# Nanobody substitutions against a YCII-related domain

This site on a YCII-related domain-containing protein from Sphingomonadales poses a mixed chemical problem. Prolines and aromatic rings offer nonpolar surface across helices, strands and loops, but they lie among charged side chains that are costly to bury without a partner. All structures and binding changes described here are computer predictions, not laboratory measurements.

Target sequence: MNTSNKRALRVAVHVPVAPATLAALLGGHRGALEDDPVMARMLAILRAPGALGDFGVYHGVAEIGLGWETFAPSPDANPTLGSAGQIEHSPTVTLVSWIPAEAPAEAIDGALAALMDAHPWEVPVIEVTETRLLVRG

Starting nanobody: QLQLVESGGGLVQPGGSLRLSCEASGFPVGTSDMYWYRQAPGKQRELVAFINRRGDIRYADSVKGRFTISRDNAKNTVYLQMNSLRPEDTAIYYCVTAQVYGRFADNYWGKGTPVTVSS

Predicted starting complex, target first:
């Protein structure tokens, strides 16, 4: 058996994008990721030297999910693009990457703090999950 | 109405300097995330520099050490000081803001100011 486990932290960042960005991505224009300032900032953090997406021979590794966040604004919410009490759909890209478990604690904490600081929502959705990656051995 | 008006572009020799200005209206630059992008002929747009609402600054590796982003909140203006200019810096430079309200985001772009670095 030549399979082994590498322990990692899976980091999922849910990033709001402009409606035109999501439309371009759905139409196959991958460069729209870098043309969206919010997404470009998140990608810059992921791609900086450090622990995020570090697979040794490949760096800055991330998975990209396209979609929407759905929600109902509370009756106390100030009006924005939607109306209070109605279901809204906000364009959202999910950015998933991994940090090796053996990375220095300062590198892990620094990367997570940078993602949180750069996130534009008042209440961000950033998930950190312990996981294991099956690798060839 | 949100508007961004860039100025200060022009023709300059290699090694020269230019200062770009971005005057914003309809929102305060001091509490917004502000970006400079550029697009060279035949290439995709690239992020050059940003200053976030807290004053944190980042640059693309290709301009680090040569370009400086700053803002003047009283004039509602963002600047890009460009030193040691190279022919590779030739591009249209755009001022950009990403506005977020609630869970939605939208992006606003200026019309751009052209910069040519040539002998």
């Amino acid at each position: 058996m030549n399979t082994s486990n590498k322990r990692a932290l899976r980091v999922a960042v849910h990033v709001p994008v402009a409606p035109a960005t999501l439309a371009a991505l759905l139409g196959g224009h991958r460069g729209a990721l870098e043309d969206d300032p919010v997404m470009a900032r998140m990608l810059a953090i992921l791609r900086a030297p450090g622990a995020l997406g570090d697979f040794g021979v490949y760096h800055g590794v991330a998975e990209i999910g396209l979609g929407w966040e759905t929600f109902a604004p509370s009756p106390d919410a100030n009006p924005t693009l939607g109306s209070a009490g109605q279901i809204e759909h906000s364009p959202t890209v999910t950015l998933v990457s991994w940090i090796p478990a053996e990375a220095p604690a300062e590198a892990i904490d620094g990367a997570l703090a940078a993602l949180m600081d750069a996130h534009p929502w008042e209440v961000p959705v950033i998930e950190v999950t312990e996981t294991r990656l099956l690798v060839r051995g | 109405q949100l508007q961004l008006v860039e100025s200060g572009g022009g023709l300059v020799q290699p090694g020269g300097s230019l200062r770009l200005s971005c005057e914003a209206s309809g929102f305060p630059v001091g509490t917004s995330d502000m970006y400079w992008y550029r697009q060279a002929p035949g290439k995709q747009r690239e992020l050059v520099a940003f200053i976030n609402r807290r004053g944190d600054i980042r640059y693309a590796d290709s301009v680090k050490g040569r370009f400086t982003i700053s803002r003047d909140n009283a004039k509602n203006t963002v600047y890009l000081q460009m030193n040691s200019l190279r022919p590779e810096d030739t591009a249209i430079y755009y001022c950009v803001t990403a506005q977020v309200y609630g869970r939605f985001a939208d992006n606003y772009w200026g019309k751009g100011t052209p910069v040519t670095v040539s002998s």

Numbering is sequential along each chain and follows no antibody scheme. Every substitution is in the nanobody, and each trial is compared with the parent sequence, meaning the best design up to that point.

## Trial 1: G102S

G102S, in CDR3, scores far below the parent sequence. The glycine only grazes target T80 and W121, and the serine variant cannot be placed reliably on the target. Such light contacts do not explain so large a drop.

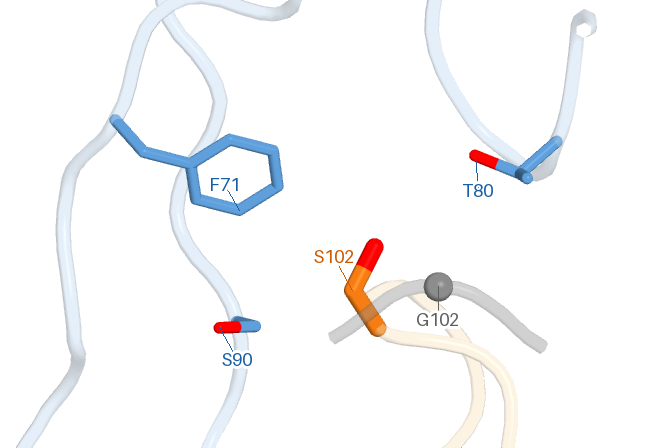
G102S laid onto the parent's pose, with the old residue in gray, the new one in orange and target F71, T80 and S90 in blue. Only one of the repeated predictions is pictured each time, with dashes for its possible hydrogen bonds; a bond that most other predictions lack is treated as absent in the text.

## Trial 2: R103Y

R103Y, also in CDR3, scores below the parent sequence. The arginine forms a salt bridge with target E69, lies against F71 and W121, and hydrogen-bonds to W121 and the V123 backbone. Tyrosine keeps only the aromatic packing, and binder R54 also loses its salt bridge to target D117. A neutral ring appears to do only part of the arginine's job.

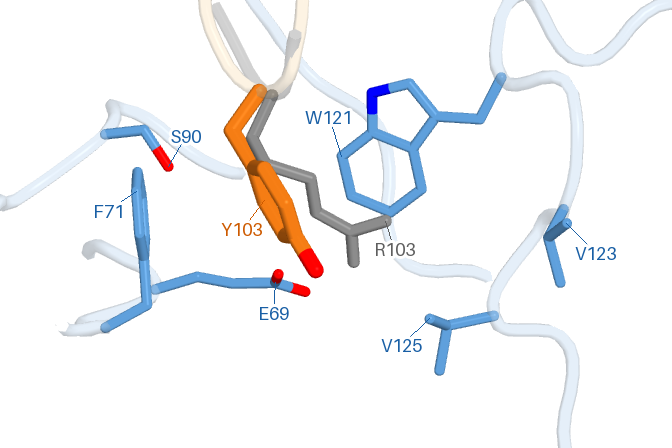
R103Y among target E69, F71, S90, W121, V123 and V125.

## Trial 3: D106L

With D106L in CDR3, the design scores far below the parent sequence. The aspartate brushes target A18 and P19, while the leucine variant has no dependable binding mode. A small charged residue becomes a larger nonpolar one, but the contacts do not show why that matters so much.

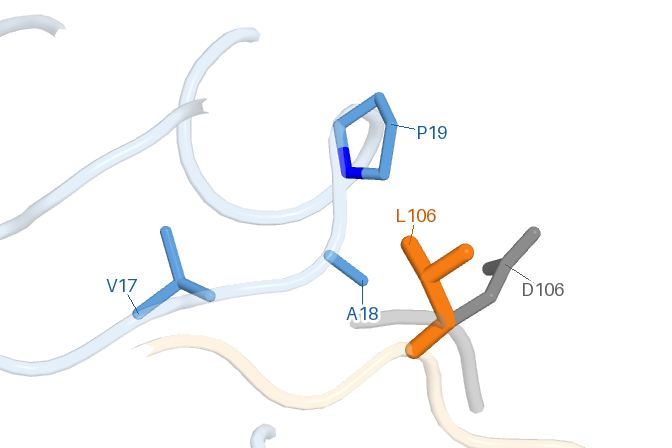
D106L laid onto the parent's pose beside target V17, A18 and P19.

## Trial 4: R54H

The CDR2 substitution R54H scores far below the parent sequence. Arginine forms a salt bridge with target D117, whereas histidine leaves the nanobody's placement uncertain. Being shorter and mostly neutral, histidine may be a poorer neighbor for this acidic patch.

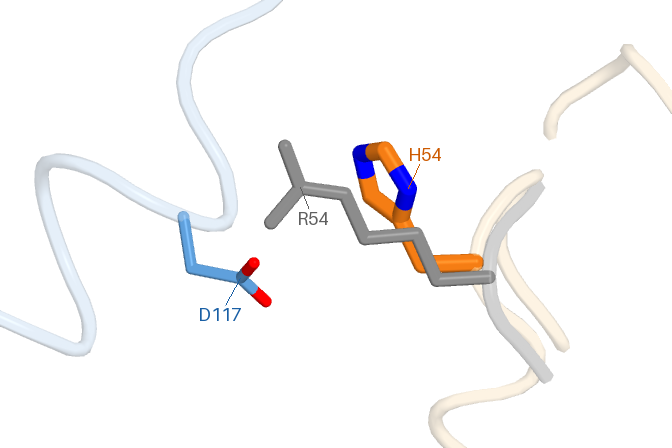
R54H laid onto the parent's pose near target D117.

## Trial 5: V100I

V100I, in CDR3, scores above the parent sequence and is carried forward. Both side chains rest on target P120, and isoleucine's extra carbon plausibly covers the proline ring better. Elsewhere, binder Q44 gains a hydrogen bond to the backbone of target G31. Target D117 loses its salt bridge with binder R54 but also its close like-charge approach to binder D56, so the benefit may not be purely local.

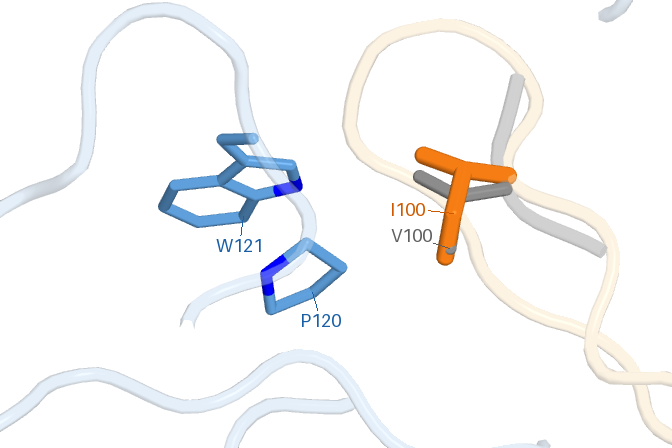
V100I with target P120 and W121.

## Trial 6: I100E/R103S

Together, the CDR3 substitutions I100E/R103S score far below the parent sequence. Beforehand, isoleucine covers target P120, while arginine pairs with target E69 and lies against F71 and W121. Afterward, no trustworthy complex emerges. Putting a charge on a nonpolar contact and removing a salt bridge could both hurt, and this trial cannot separate them.

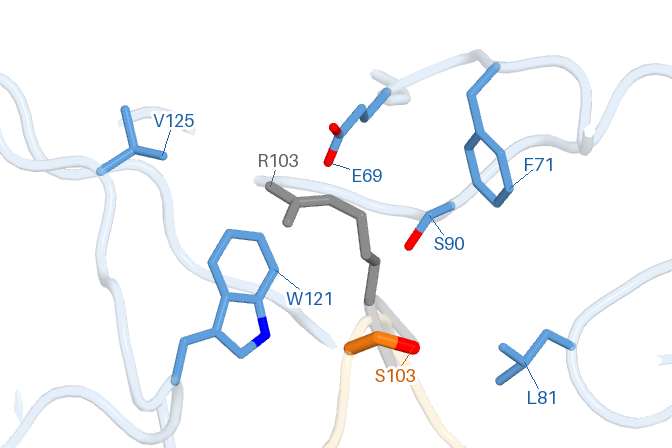
R103S with target E69, F71, L81, S90, W121 and V125.

## Trial 7: R54Y

R54Y scores far below the parent sequence. In this parent, the CDR2 arginine hydrogen-bonds to the backbone of target D117, and with tyrosine the docking becomes unreliable. Both rings tried here fare badly, suggesting that arginine's flexibility or positive charge matters even without a salt bridge.

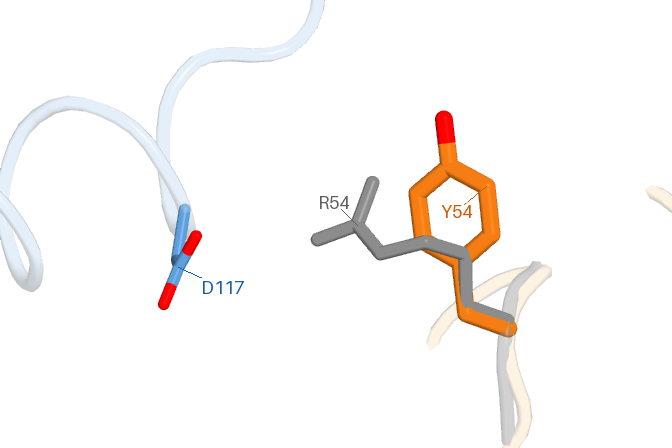
R54Y laid onto the parent's pose beside target D117.

## Trial 8: Y101I

Y101I, in CDR3, scores about level with the parent sequence and is not kept. Tyrosine leans on target L81, and isoleucine meets both T80 and L81. The aromatic ring seems dispensable, although the added contact brings no clear gain.

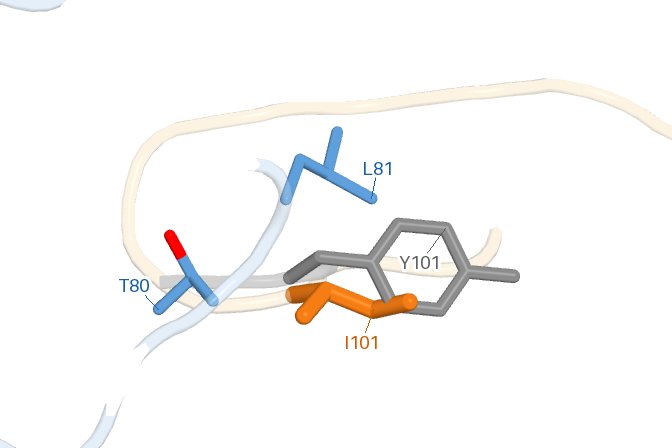
Y101I next to target T80 and L81.

## Trial 9: G102S

Made on the parent sequence carrying V100I, G102S scores far below it. Glycine here just skims target W121, and the serine variant again lacks a credible placement. The result repeats trial 1, still with no explanation from the contacts.

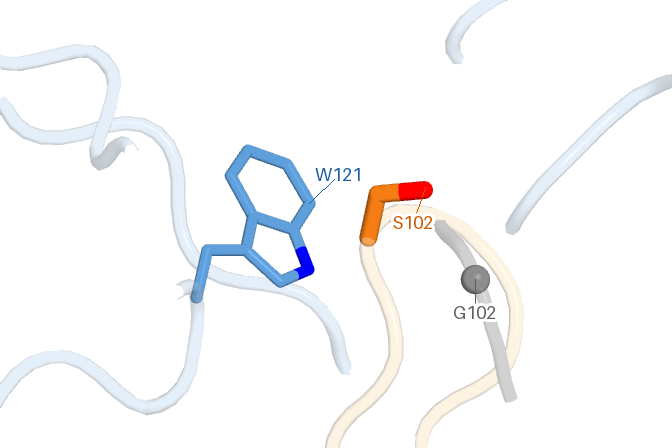
G102S laid onto the parent's pose near target W121.

## Trial 10: D106T

D106T scores about the same as the parent sequence, so aspartate stays. Its faint contacts with target A18 and P19 give way to an equally faint one with L81. Binder R54 and Y101 also gain packing against target D117 and T80, respectively. Since neutral threonine is tolerated, lost charge alone is unlikely to explain D106L, and leucine's size or hydrophobicity may be responsible.

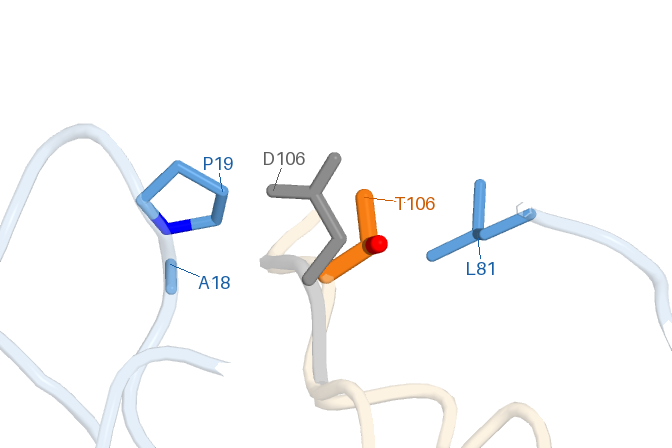
D106T with target A18, P19 and L81.

## Trial 11: N52T

The CDR2 substitution N52T scores above the parent sequence and is retained. Asparagine has no consistent target contact, and threonine only just reaches target R41. However, binder L47 now packs against target R41, and binder R58 against target I45. The effect may be indirect, with the β-branched threonine helping to seat this face of the nanobody.

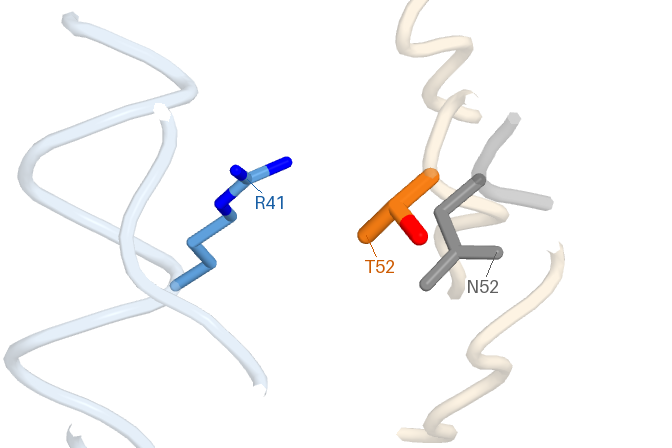
N52T near target R41.

## Trial 12: D56V/Y101T

D56V/Y101T scores above the parent sequence, and both substitutions are carried forward. In CDR2, an aspartate that grazes target D117 becomes a valine that packs against it. In CDR3, a tyrosine that now only brushes target T80 becomes a threonine resting on L81. Binder R54 loses its hydrogen bond to the target D117 backbone. Removing a negative charge beside another is a plausible benefit, but neither substitution is tested alone.

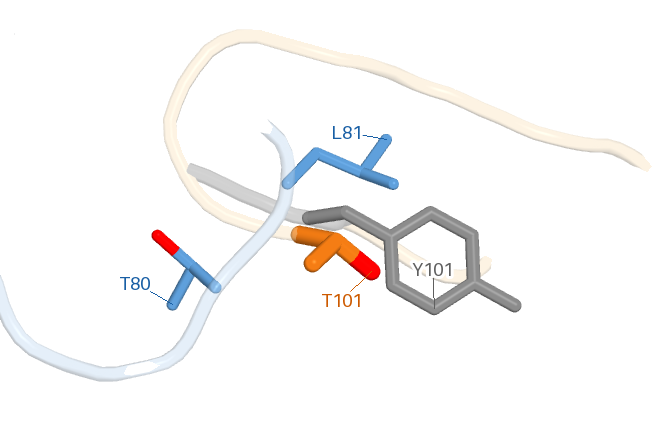
Y101T beside target T80 and L81.

## Trial 13: F104W

F104W scores roughly even with the parent sequence, which keeps its phenylalanine. That CDR3 ring sits among target F71, L81, H89, S90 and P91. Tryptophan retains the last three, trading F71 and L81 for contact with target P19 and a hydrogen bond to E88. The gains and losses appear to cancel.

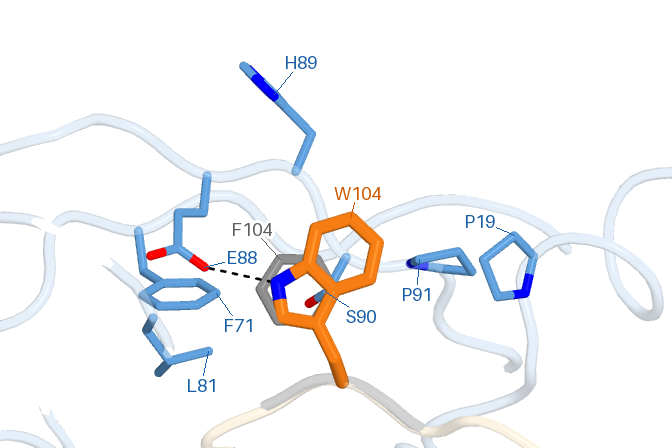
F104W among target P19, F71, L81, E88, H89, S90 and P91.

## Trial 14: R58T/N107G

The pair R58T/N107G scores below the parent sequence. In CDR2, arginine lies against target I45, whereas threonine finds no lasting partner. In CDR3, asparagine hydrogen-bonds to target D36 and covers P37, whereas glycine merely skims A18 and P37. Binder A98 gains packing against target P37, apparently too little to compensate. Either shortened side chain could account for the drop.

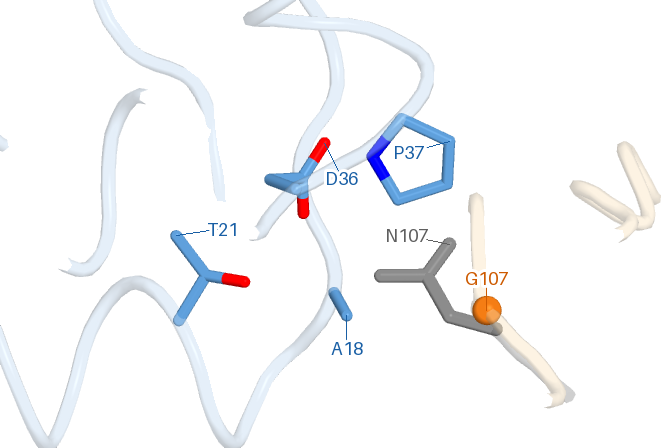
N107G with target A18, T21, D36 and P37.

## Trial 15: R103Y

R103Y, made on the current parent sequence, scores below it. Tyrosine preserves the packing against target F71 and W121 and, this time, the backbone hydrogen bond to W121. It still loses the salt bridge to target E69 and the hydrogen bond to the V123 backbone. Trial 2 shares those losses, which points to the value of arginine's guanidinium group.

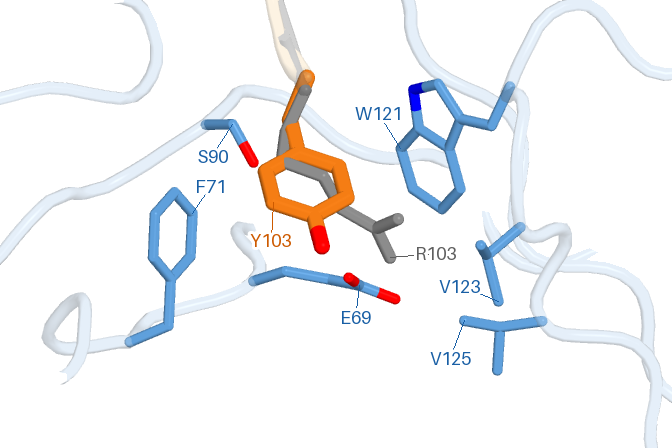
R103Y with target E69, F71, S90, W121, V123 and V125.

## Trial 16: A98I/N107M

With A98I/N107M in CDR3, the design scores below the parent sequence. Isoleucine packs against target P37 and V38, which alanine hardly reaches. Methionine meets target A18 but gives up asparagine's hydrogen bond to D36 and its contact with P37.

Binder V56 and R58 also lose their packing against target D117 and I45, and binder R103 loses its backbone hydrogen bond to target W121. The D36 bond disappears here as in trial 14, hinting that it matters, though neither trial isolates it.

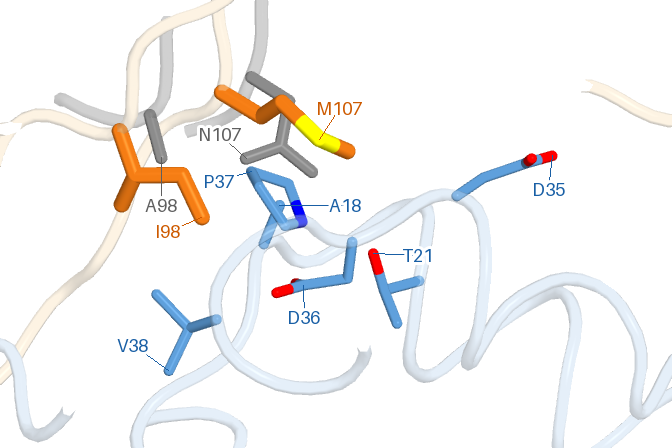
A98I/N107M with target A18, T21, D35, D36, P37 and V38.

## Trial 17: T101I

T101I scores on a par with the parent sequence, and threonine remains. Threonine rests on target L81, while isoleucine makes only glancing contact with T80 and L81. Together with trial 8, this suggests a permissive position.

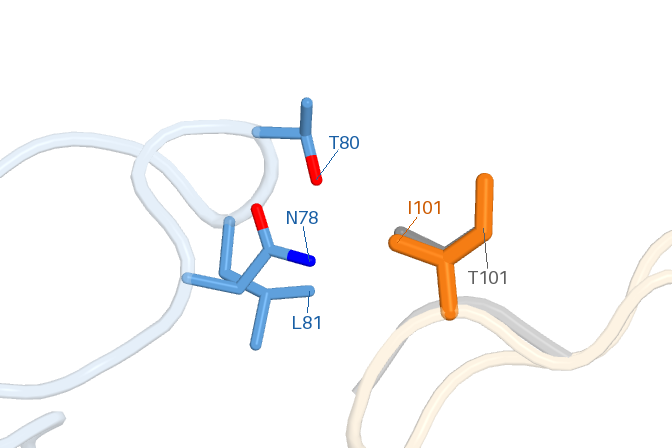
T101I near target N78, T80 and L81.

## Trial 18: G102E

G102E scores about level with the parent sequence and is not adopted. Glycine grazes target W121, and glutamate lightly meets F71, N78 and W121. Tolerance of this larger residue argues against a simple lack of room or a strict need for glycine. The serine trials use different parents, and the contrast remains unexplained.

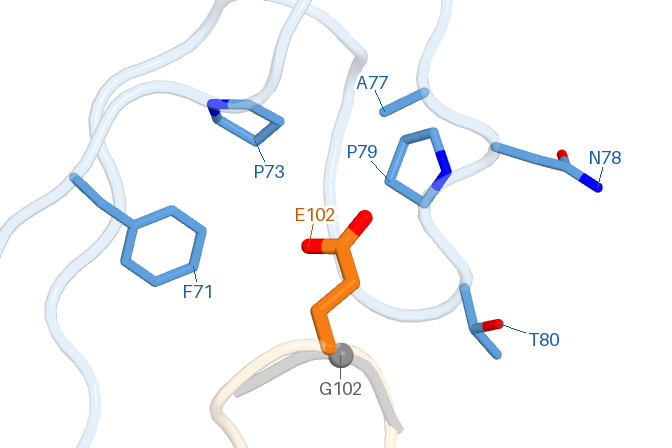
G102E with target F71, P73, A77, N78, P79 and T80.

## N52T/D56V/V100I/Y101T

The best design in the series is the one from trial 12, carrying N52T/D56V/V100I/Y101T. It scores far above the starting nanobody, and its interface is predicted with confidence.

Final sequence: QLQLVESGGGLVQPGGSLRLSCEASGFPVGTSDMYWYRQAPGKQRELVAFITRRGVIRYADSVKGRFTISRDNAKNTVYLQMNSLRPEDTAIYYCVTAQITGRFADNYWGKGTPVTVSS

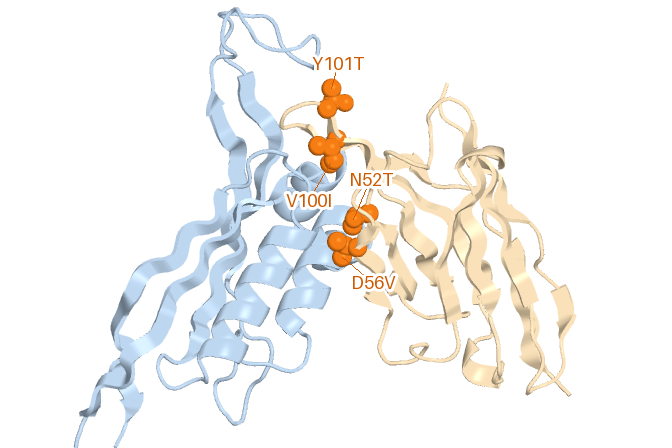
The whole final complex, with the target in pale blue, the nanobody in pale orange and the side chains of N52T/D56V/V100I/Y101T as orange spheres.

## What this target wants from a binder

The predictions favor a CDR3 that combines charge pairing with nonpolar packing. Binder position 103 prefers arginine, which pairs with target E69 while lying against F71 and W121. Position 104 accepts either phenylalanine or tryptophan against target H89, S90 and P91, and position 100 prefers isoleucine to valine over target P120. Asparagine at binder position 107 probably helps through its hydrogen bond to target D36, while position 101 tolerates varied side chains.

In CDR2, the favored pattern is threonine at 52, arginine at 54 and 58, and valine at 56, although the evidence for 56 and 58 comes only from paired substitutions. Other predicted contacts are never varied. These include salt bridges from binder D33 to target R41 and from binder R45 to target D35, along with binder Y35, Y37 and F50 packing around target P37 and R41.

The predictions disfavor histidine or tyrosine at binder position 54, serine at 102, tyrosine at 103 and leucine at 106, as well as the pairs I100E/R103S, R58T/N107G and A98I/N107M. Positions 102 and 106 show that a residue with little target contact is not necessarily free to change. Overall, the predictions favor modest gains in packing that leave the polar contacts of CDR3 in place.